Interviewer: One glutamate, on a strand of the target, draws contacts from all three binding loops of the starting nanobody. The target is an archaeal thioredoxin family protein, or possibly one domain of it.

The target sequence is: MKDIKIKVVGPQNPCKRCKATKSVVEEAVHQHFTSAQQEHITITHVDVSAPETIEAYGLLDTPAVVINDTIVSEGEIPKTDYIKRKLLEFHE

The starting nanobody is: QVQLVESGGGSAQPGGSLRLSCAVSGSVSNIYRMGWFRQAPGKQRELVARIRASDGEINYADSVKGRFTISRDNGWNTVYLQSNSLKPEDSAVYYCNVSERIYYYGGTENYWGQGTQVTVSS

Predicted complex (target, then binder):
Amino acid sequence: MKDIKIKVVGPQNPCKRCKATKSVVEEAVHQHFTSAQQEHITITHVDVSAPETIEAYGLLDTPAVVINDTIVSEGEIPKTDYIKRKLLEFHE
Amino acid sequence: QVQLVESGGGSAQPGGSLRLSCAVSGSVSNIYRMGWFRQAPGKQRELVARIRASDGEINYADSVKGRFTISRDNGWNTVYLQSNSLKPEDSAVYYCNVSERIYYYGGTENYWGQGTQVTVSS
Repeated sequence: MKDIKIKVVGPQNPCKRCKATKSVVEEAVHQHFTSAQQEHITITHVDVSAPETIEAYGLLDTPAVVINDTIVSEGEIPKTDYIKRKLLEFHE
Repeated sequence: QVQLVESGGGSAQPGGSLRLSCAVSGSVSNIYRMGWFRQAPGKQRELVARIRASDGEINYADSVKGRFTISRDNGWNTVYLQSNSLKPEDSAVYYCNVSERIYYYGGTENYWGQGTQVTVSS
């Protein structure tokens, strides 16, 4: 299974919406992947205003979700089923 | 099915210009943003420029400000990148991107072209 890097992008001190987005991503990963597969998946919070984030993606509308450098959600909290579907597109 | 087709890539000399075009076919109901990203070998894909559909706000990477101009047609069927004062550092595969707001999912669908190569000789 390929490594999947999931970035939840928001302010360095995450707001309620960013925390909710991270929970959605965690739920999607837990519901769809086995424990062994989850060893290949990382979920990190990333500061939207960090220089490296801005260089890669520009100033994103938060909350945002980036999977393996592809912006998959921006400016609202995605639903778990949406994140599950996007994860299927990246791992296989 | 939504398809994005880039054109206008190729070779240029330093200081030269290229005009990239991206034709959007298929139905995109709720365009959120359109723009261009690029990826050089061994590097992460990076933003070049994009336009937010709701208010026309344009965001450029610092590395291209003043040299590149993004534009679009009135119907959002085509997005352009006028790339002036090209440098060897601009060599990359350039990808068109369209973001669609998906209200039932609360997310944004992202559509990507296959890319067009821009090569600026040193």

What surrounds that glutamate?

Designer: It is E74, and with D61 and E76 it forms an acidic patch facing the binder's arginines. The target also offers a strand at I71 to S73, a loop carrying K79, and a helix carrying Y82, R85 and K86. Numbering is sequential along each chain, not by an antibody scheme. All structures and effects on binding here are computed estimates, not measurements.

Interviewer: The first mutant swaps Y to H at position 32 in the binder's CDR1. The tyrosine hydrogen bonds to target D61 and rests against D61 and E74. Does binding go down?

Designer: No, it is predicted to stay level. Histidine keeps the bond to D61 and the contact with E74, so a smaller polar ring seems sufficient. The starting sequence remains the working design, the one each mutant is made from and compared with.

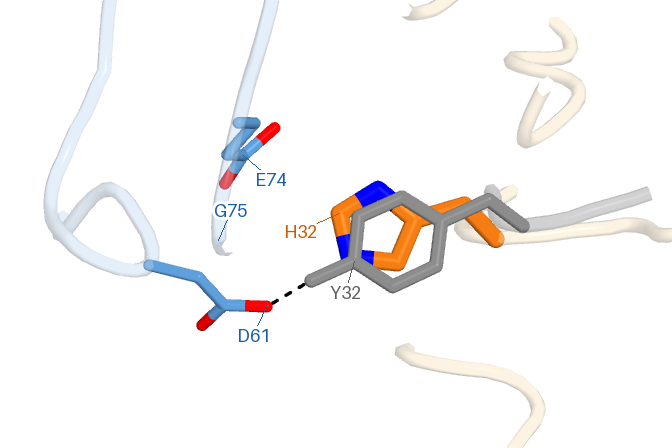
Y to H at position 32 is shown near target D61, E74 and G75, with the old side chain gray, the new one orange and target residues blue. Dashes in these pictures mark polar contacts in a single prediction; the text follows the consensus of the predictions, so the two can differ.

Interviewer: In CDR3, binder Y104 only grazes target K79. Is Y to F at position 104 likely to be harmful?

Designer: No, it is predicted to be neutral. Phenylalanine grazes K79 too, which suggests the hydroxyl adds little here. The tyrosine stays.

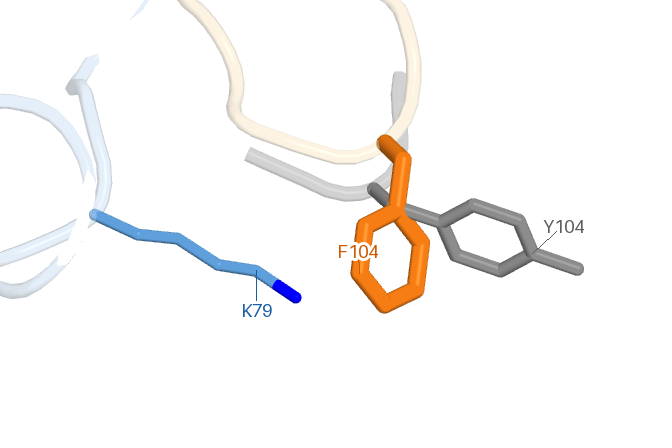
Y to F at position 104 is shown beside target K79.

Interviewer: Binder R101, in CDR3, lies against target E76, forms a salt bridge with it and hydrogen bonds to the E74 backbone. Would R to L at position 101 leave binding unaffected?

Designer: No, predicted binding drops, so arginine stays. The mutant has no reliable modelled position, but leucine's side chain offers neither charge nor a hydrogen bond donor, which probably matters on this acidic patch.

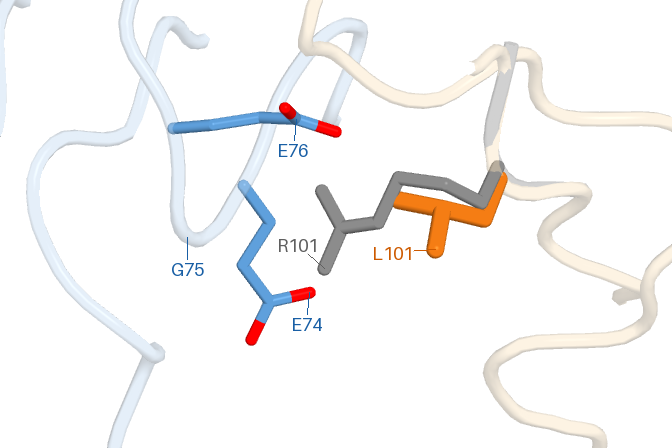
R to L at position 101 is laid onto the working design's pose, near target E74, G75 and E76.

Interviewer: Back at the light contact with target K79, does binding go down after Y to R at position 104?

Designer: No, it stays level in the prediction, and the swap is not kept. Where the arginine sits is uncertain, though it may be able to keep its charge away from the lysine.

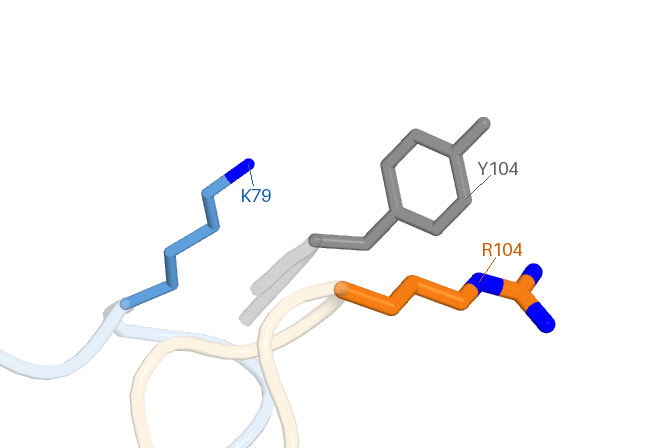
Y to R at position 104 is shown beside target K79.

Interviewer: Binder E109, in CDR3, forms salt bridges with target R85 and K86. Is E to W at position 109 likely to hurt?

Designer: Yes, it is expected to weaken binding, and it is set aside. The new contacts are unclear, but a neutral ring cannot replace an acid's attraction to those basic helix residues.

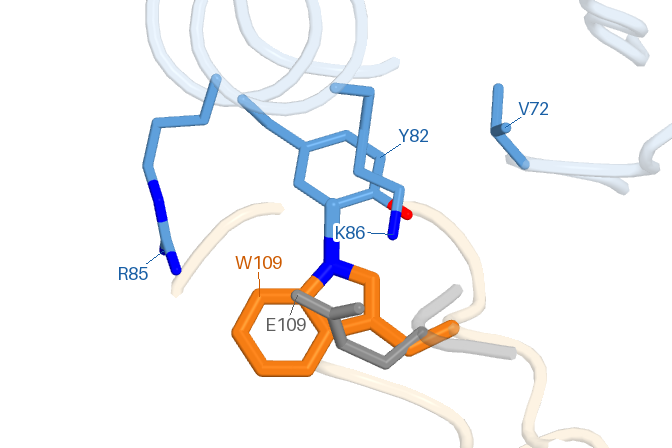
E to W at position 109 is shown with target V72, Y82, R85 and K86.

Interviewer: One mutant combines G to R at position 107 with E to K at position 109. The CDR3 glycine brushes target S73, E76 and Y82, while the glutamate pairs with R85 and K86. Is binding unaffected?

Designer: No, it is predicted to drop, and neither swap is kept. The geometry is unresolved. Lysine could be repelled by R85 and K86, and arginine could crowd the loop, but their effects cannot be separated.

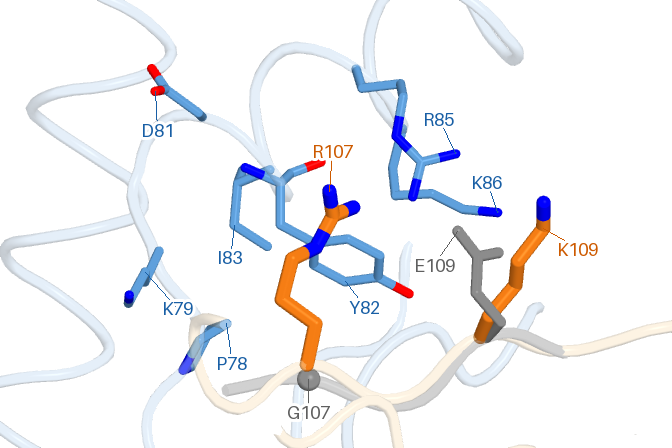
G to R at position 107 and E to K at position 109 are laid onto the working design's pose, near target K79, Y82, R85 and K86.

Interviewer: With E to S at position 109, a small polar residue replaces the partner of target R85 and K86. Does binding fall?

Designer: Yes, computed binding falls, again without a dependable structure. Since small serine and bulky tryptophan both lose ground, the missing negative charge is a likelier cause than size. The binder keeps E109.

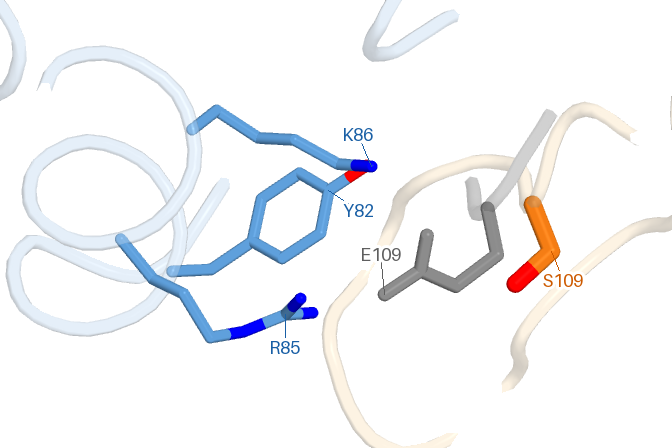
E to S at position 109 is shown with target Y82, R85 and K86.

Interviewer: Take R to Y at position 50 with T to H at position 108. The CDR2 arginine forms a salt bridge with target E74. The CDR3 threonine hydrogen bonds to the E74 backbone, and its own backbone bonds to Y82. Is the pair likely to be harmful?

Designer: Yes, the prediction is weaker binding, so both are dropped. Neither new residue can be placed with confidence. The lost charge, a poor fit for histidine, or both could be responsible.

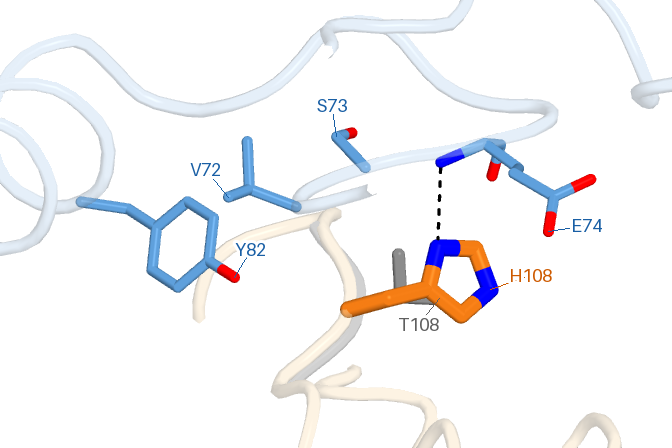
T to H at position 108 is shown with target V72, S73, E74 and Y82.

Interviewer: Now R to N at position 101 comes with G to Y at position 106, both in CDR3. The arginine holds target E74 and E76, and the glycine skims S73 and E76 through K79. Would binding be unchanged?

Designer: No, it is expected to drop, and the working design stands. The mutant's arrangement is uncertain. Losing the arginine may be enough, as with leucine, so this says little about the tyrosine.

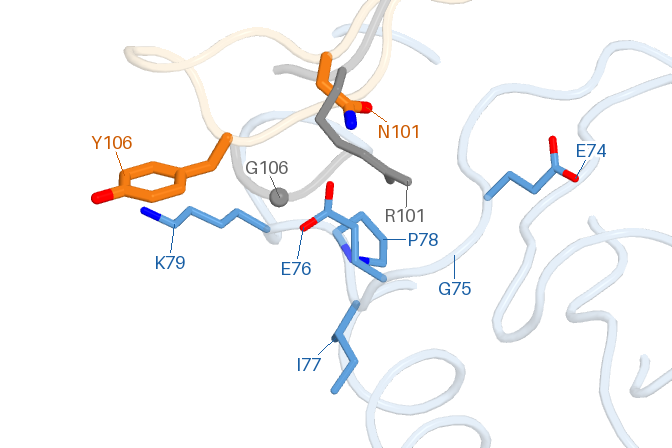
R to N at position 101 and G to Y at position 106 are laid onto the working design's pose, near target E74 through K79.

Interviewer: Y to E at position 104 puts an acid where the tyrosine just reaches target K79. Does binding go down?

Designer: No, modelled binding stays level, and tyrosine is retained. The glutamate's placement is too uncertain to claim a salt bridge. With either charge making little difference, this position appears peripheral in the present design.

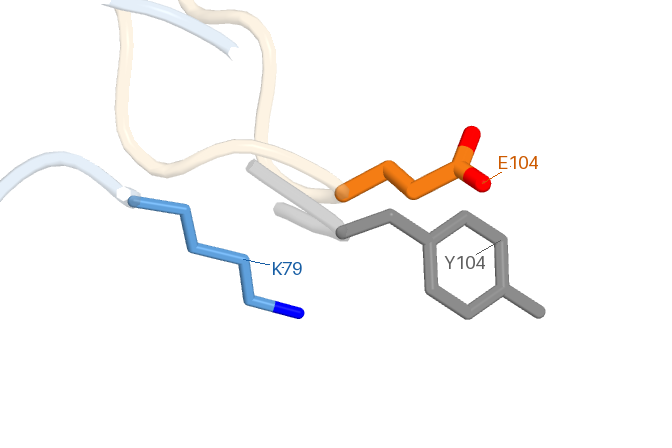
Y to E at position 104 is shown beside target K79.

Interviewer: Binder G107 makes only faint contact with target S73, E76 and Y82. Is G to L at position 107 likely to do harm by itself?

Designer: Yes, it is predicted to harm binding, so glycine stays. No trustworthy pose shows why. There may be little room for a side chain, or the loop may need backbone angles that favor glycine.

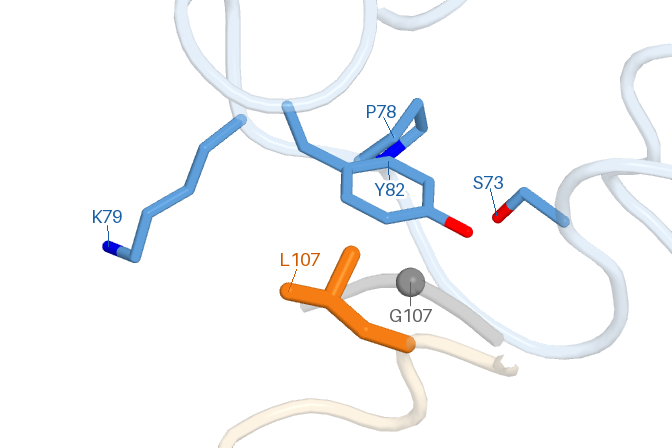
G to L at position 107 is shown with target S73, P78, K79 and Y82.

Interviewer: Binder T108 hydrogen bonds to the target's E74 backbone and, through its own backbone, to Y82. Is it true that T to I at position 108 would leave binding unaffected?

Designer: No, predicted binding rises by a large margin, and this becomes the working design. Isoleucine gives up the E74 bond but keeps the one to Y82, nestles against V72 and S73, and forms a backbone-to-backbone hydrogen bond with V72. Binder Y32 also gains a hydrogen bond to target E74, and binder E109 gains one to Y82. Isoleucine is branched like threonine but more hydrophobic, which probably seats CDR3 better along the target strand.

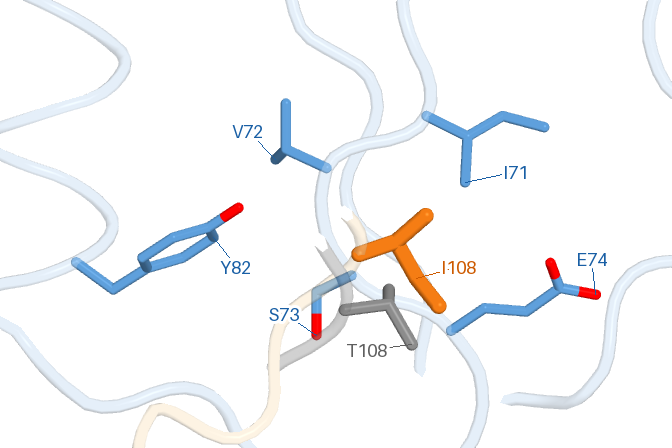
T to I at position 108 is shown with target I71 through E74 and Y82.

Interviewer: In this design, the backbone of binder G106 hydrogen bonds to target S73. Does binding go down after G to R at position 106?

Designer: No, it is predicted to go up instead, and the swap is carried forward. Arginine lies along target E76 and K79 and hydrogen bonds to the I77 backbone, while the backbone of binder Y104 gains a bond to K79. These contacts seem to outweigh having a positive charge near that lysine.

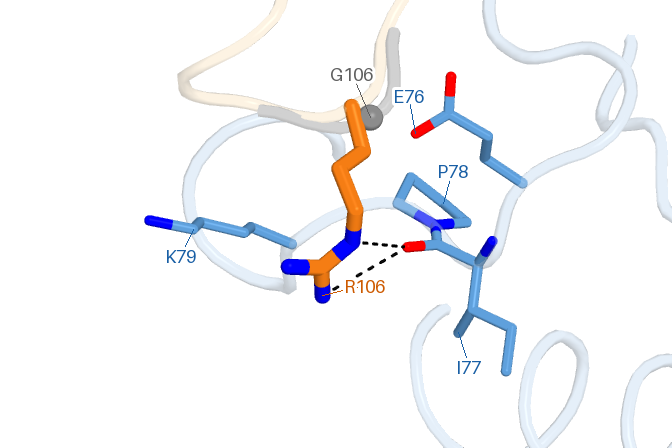
G to R at position 106 is shown with target E76, I77, P78 and K79.

Interviewer: Consider R to K at position 33 with S to M at position 99. The CDR1 arginine forms salt bridges with target D61 and E74, and the CDR3 serine has no lasting target contact. Is this likely to be harmful?

Designer: No, it is predicted to be beneficial, and both swaps join the working design. Lysine keeps only the E74 bridge, and methionine settles against target I71. Binder R50 trades its E74 bridge for a hydrogen bond to the target's Y57 backbone. The added hydrophobic contact is a plausible contributor, but neither swap can be credited alone.

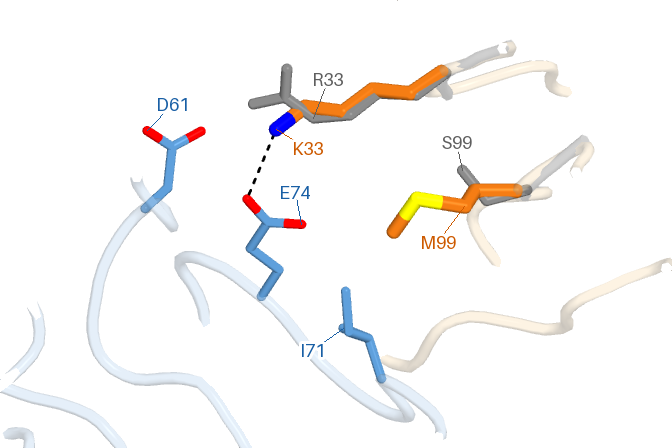
R to K at position 33 and S to M at position 99 are shown with target D61, I71 and E74.

Interviewer: Binder Y104 now bonds to target K79 through its backbone. Would Y to W at position 104 leave binding as it is?

Designer: No, computed binding drops, and the swap is discarded. Tryptophan loses that bond and scarcely meets K79. The larger ring may shift the loop.

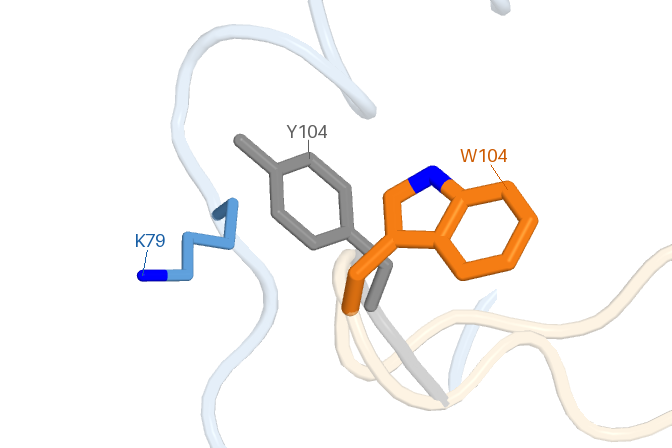
Y to W at position 104 is shown beside target K79.

Interviewer: Binder R101 still pairs with target E76 and bonds to the E74 backbone. Does binding go down after R to A at position 101?

Designer: Yes, it goes down in the prediction, so arginine remains. Alanine makes no stable contact with the target. Together with the leucine result, that points to a need for the arginine's charged, hydrogen bonding tip.

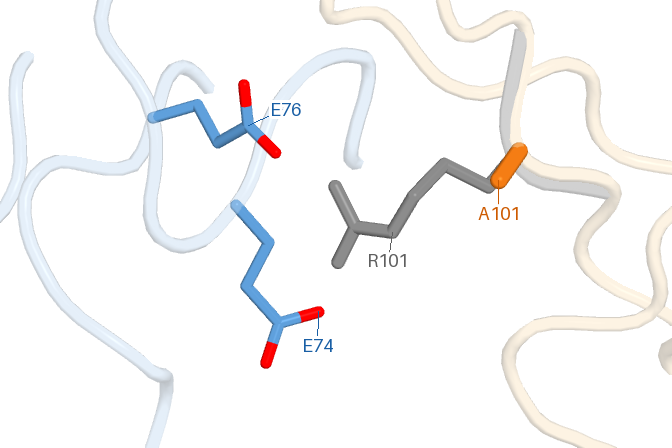
R to A at position 101 is shown with target E74 and E76.

Interviewer: Is Y to D at position 104 likely to be harmful, given the tyrosine's backbone bond to target K79?

Designer: Yes, it is expected to weaken binding, and tyrosine stays. Aspartate keeps that bond, so the contacts do not explain the loss. Perhaps the remodelled loop is more selective here than the starting one, although the earlier swaps involve different residues.

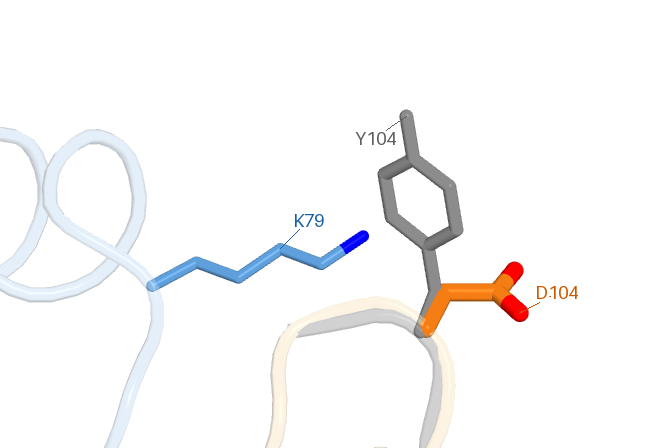
Y to D at position 104 is shown beside target K79.

Interviewer: Another mutant has R to P at position 101 and I to V at position 108. The arginine engages target E74 and E76, and the isoleucine V72, S73 and Y82. Would binding be unaffected?

Designer: No, predicted binding drops steeply, and neither swap is kept. Proline has no lasting target contact. Valine retains the backbone bonds and the S73 contact but loses the packing against V72. Binder R106 loses its bond to target I77, and framework residues R45 and E46 lose their contacts with target D69 and E55, respectively. Proline may distort CDR3 as well as removing the charge, but valine may share the cost.

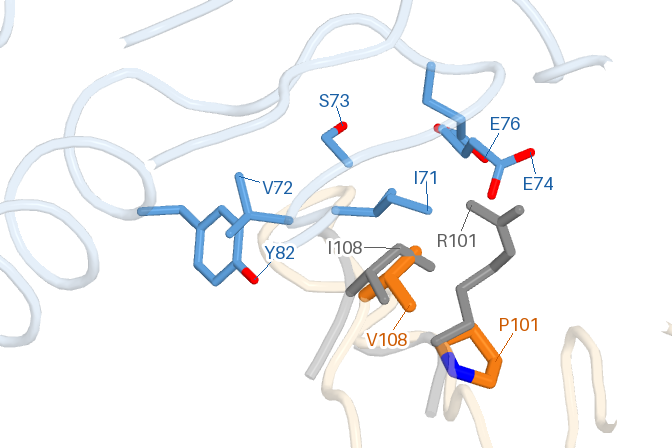
R to P at position 101 and I to V at position 108 are shown with target I71 through E74, E76 and Y82.

Interviewer: Which design comes out best overall?

Designer: The one carrying R to K at position 33, S to M at position 99, G to R at position 106 and T to I at position 108. It is predicted to bind far better than the start, with a confidently modelled interface.

Its sequence is: QVQLVESGGGSAQPGGSLRLSCAVSGSVSNIYKMGWFRQAPGKQRELVARIRASDGEINYADSVKGRFTISRDNGWNTVYLQSNSLKPEDSAVYYCNVMERIYYYRGIENYWGQGTQVTVSS

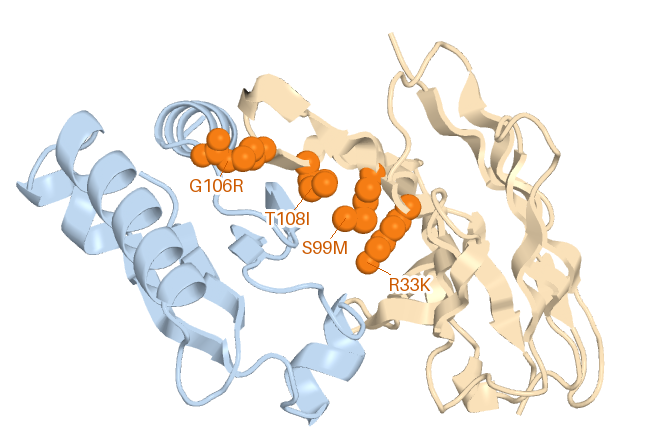
The whole final complex is shown with the target pale blue, the binder pale orange and side chains that differ from the start as orange spheres.

Interviewer: What does this target want from a binder?

Designer: The predictions favor a CDR3 that lies along the target's I71 to S73 strand, combining backbone hydrogen bonds with hydrophobic side chains. Isoleucine at binder position 108 has the clearest support, while methionine at 99 is supported only together with lysine at 33.

Around that strand, they favor arginine at binder position 101 for target E74 and E76, arginine at 106 to reach the E76 to K79 loop, and glutamate at 109 facing the helix at K86. Binder Y32, K33 and R52 cover target D61 and E74, with histidine an apparent equal at 32 in the starting design. Binder Y105 meets target K79, Y82 and R85, and framework L47 meets E55 through G58, though no swap tests those two.

The predictions argue against removing the charge at binder position 101 or 109 and against putting bulk in place of G107. They also favor keeping Y104 once the loop around it has changed, since a position that looks tolerant in one design may not be tolerant in the next.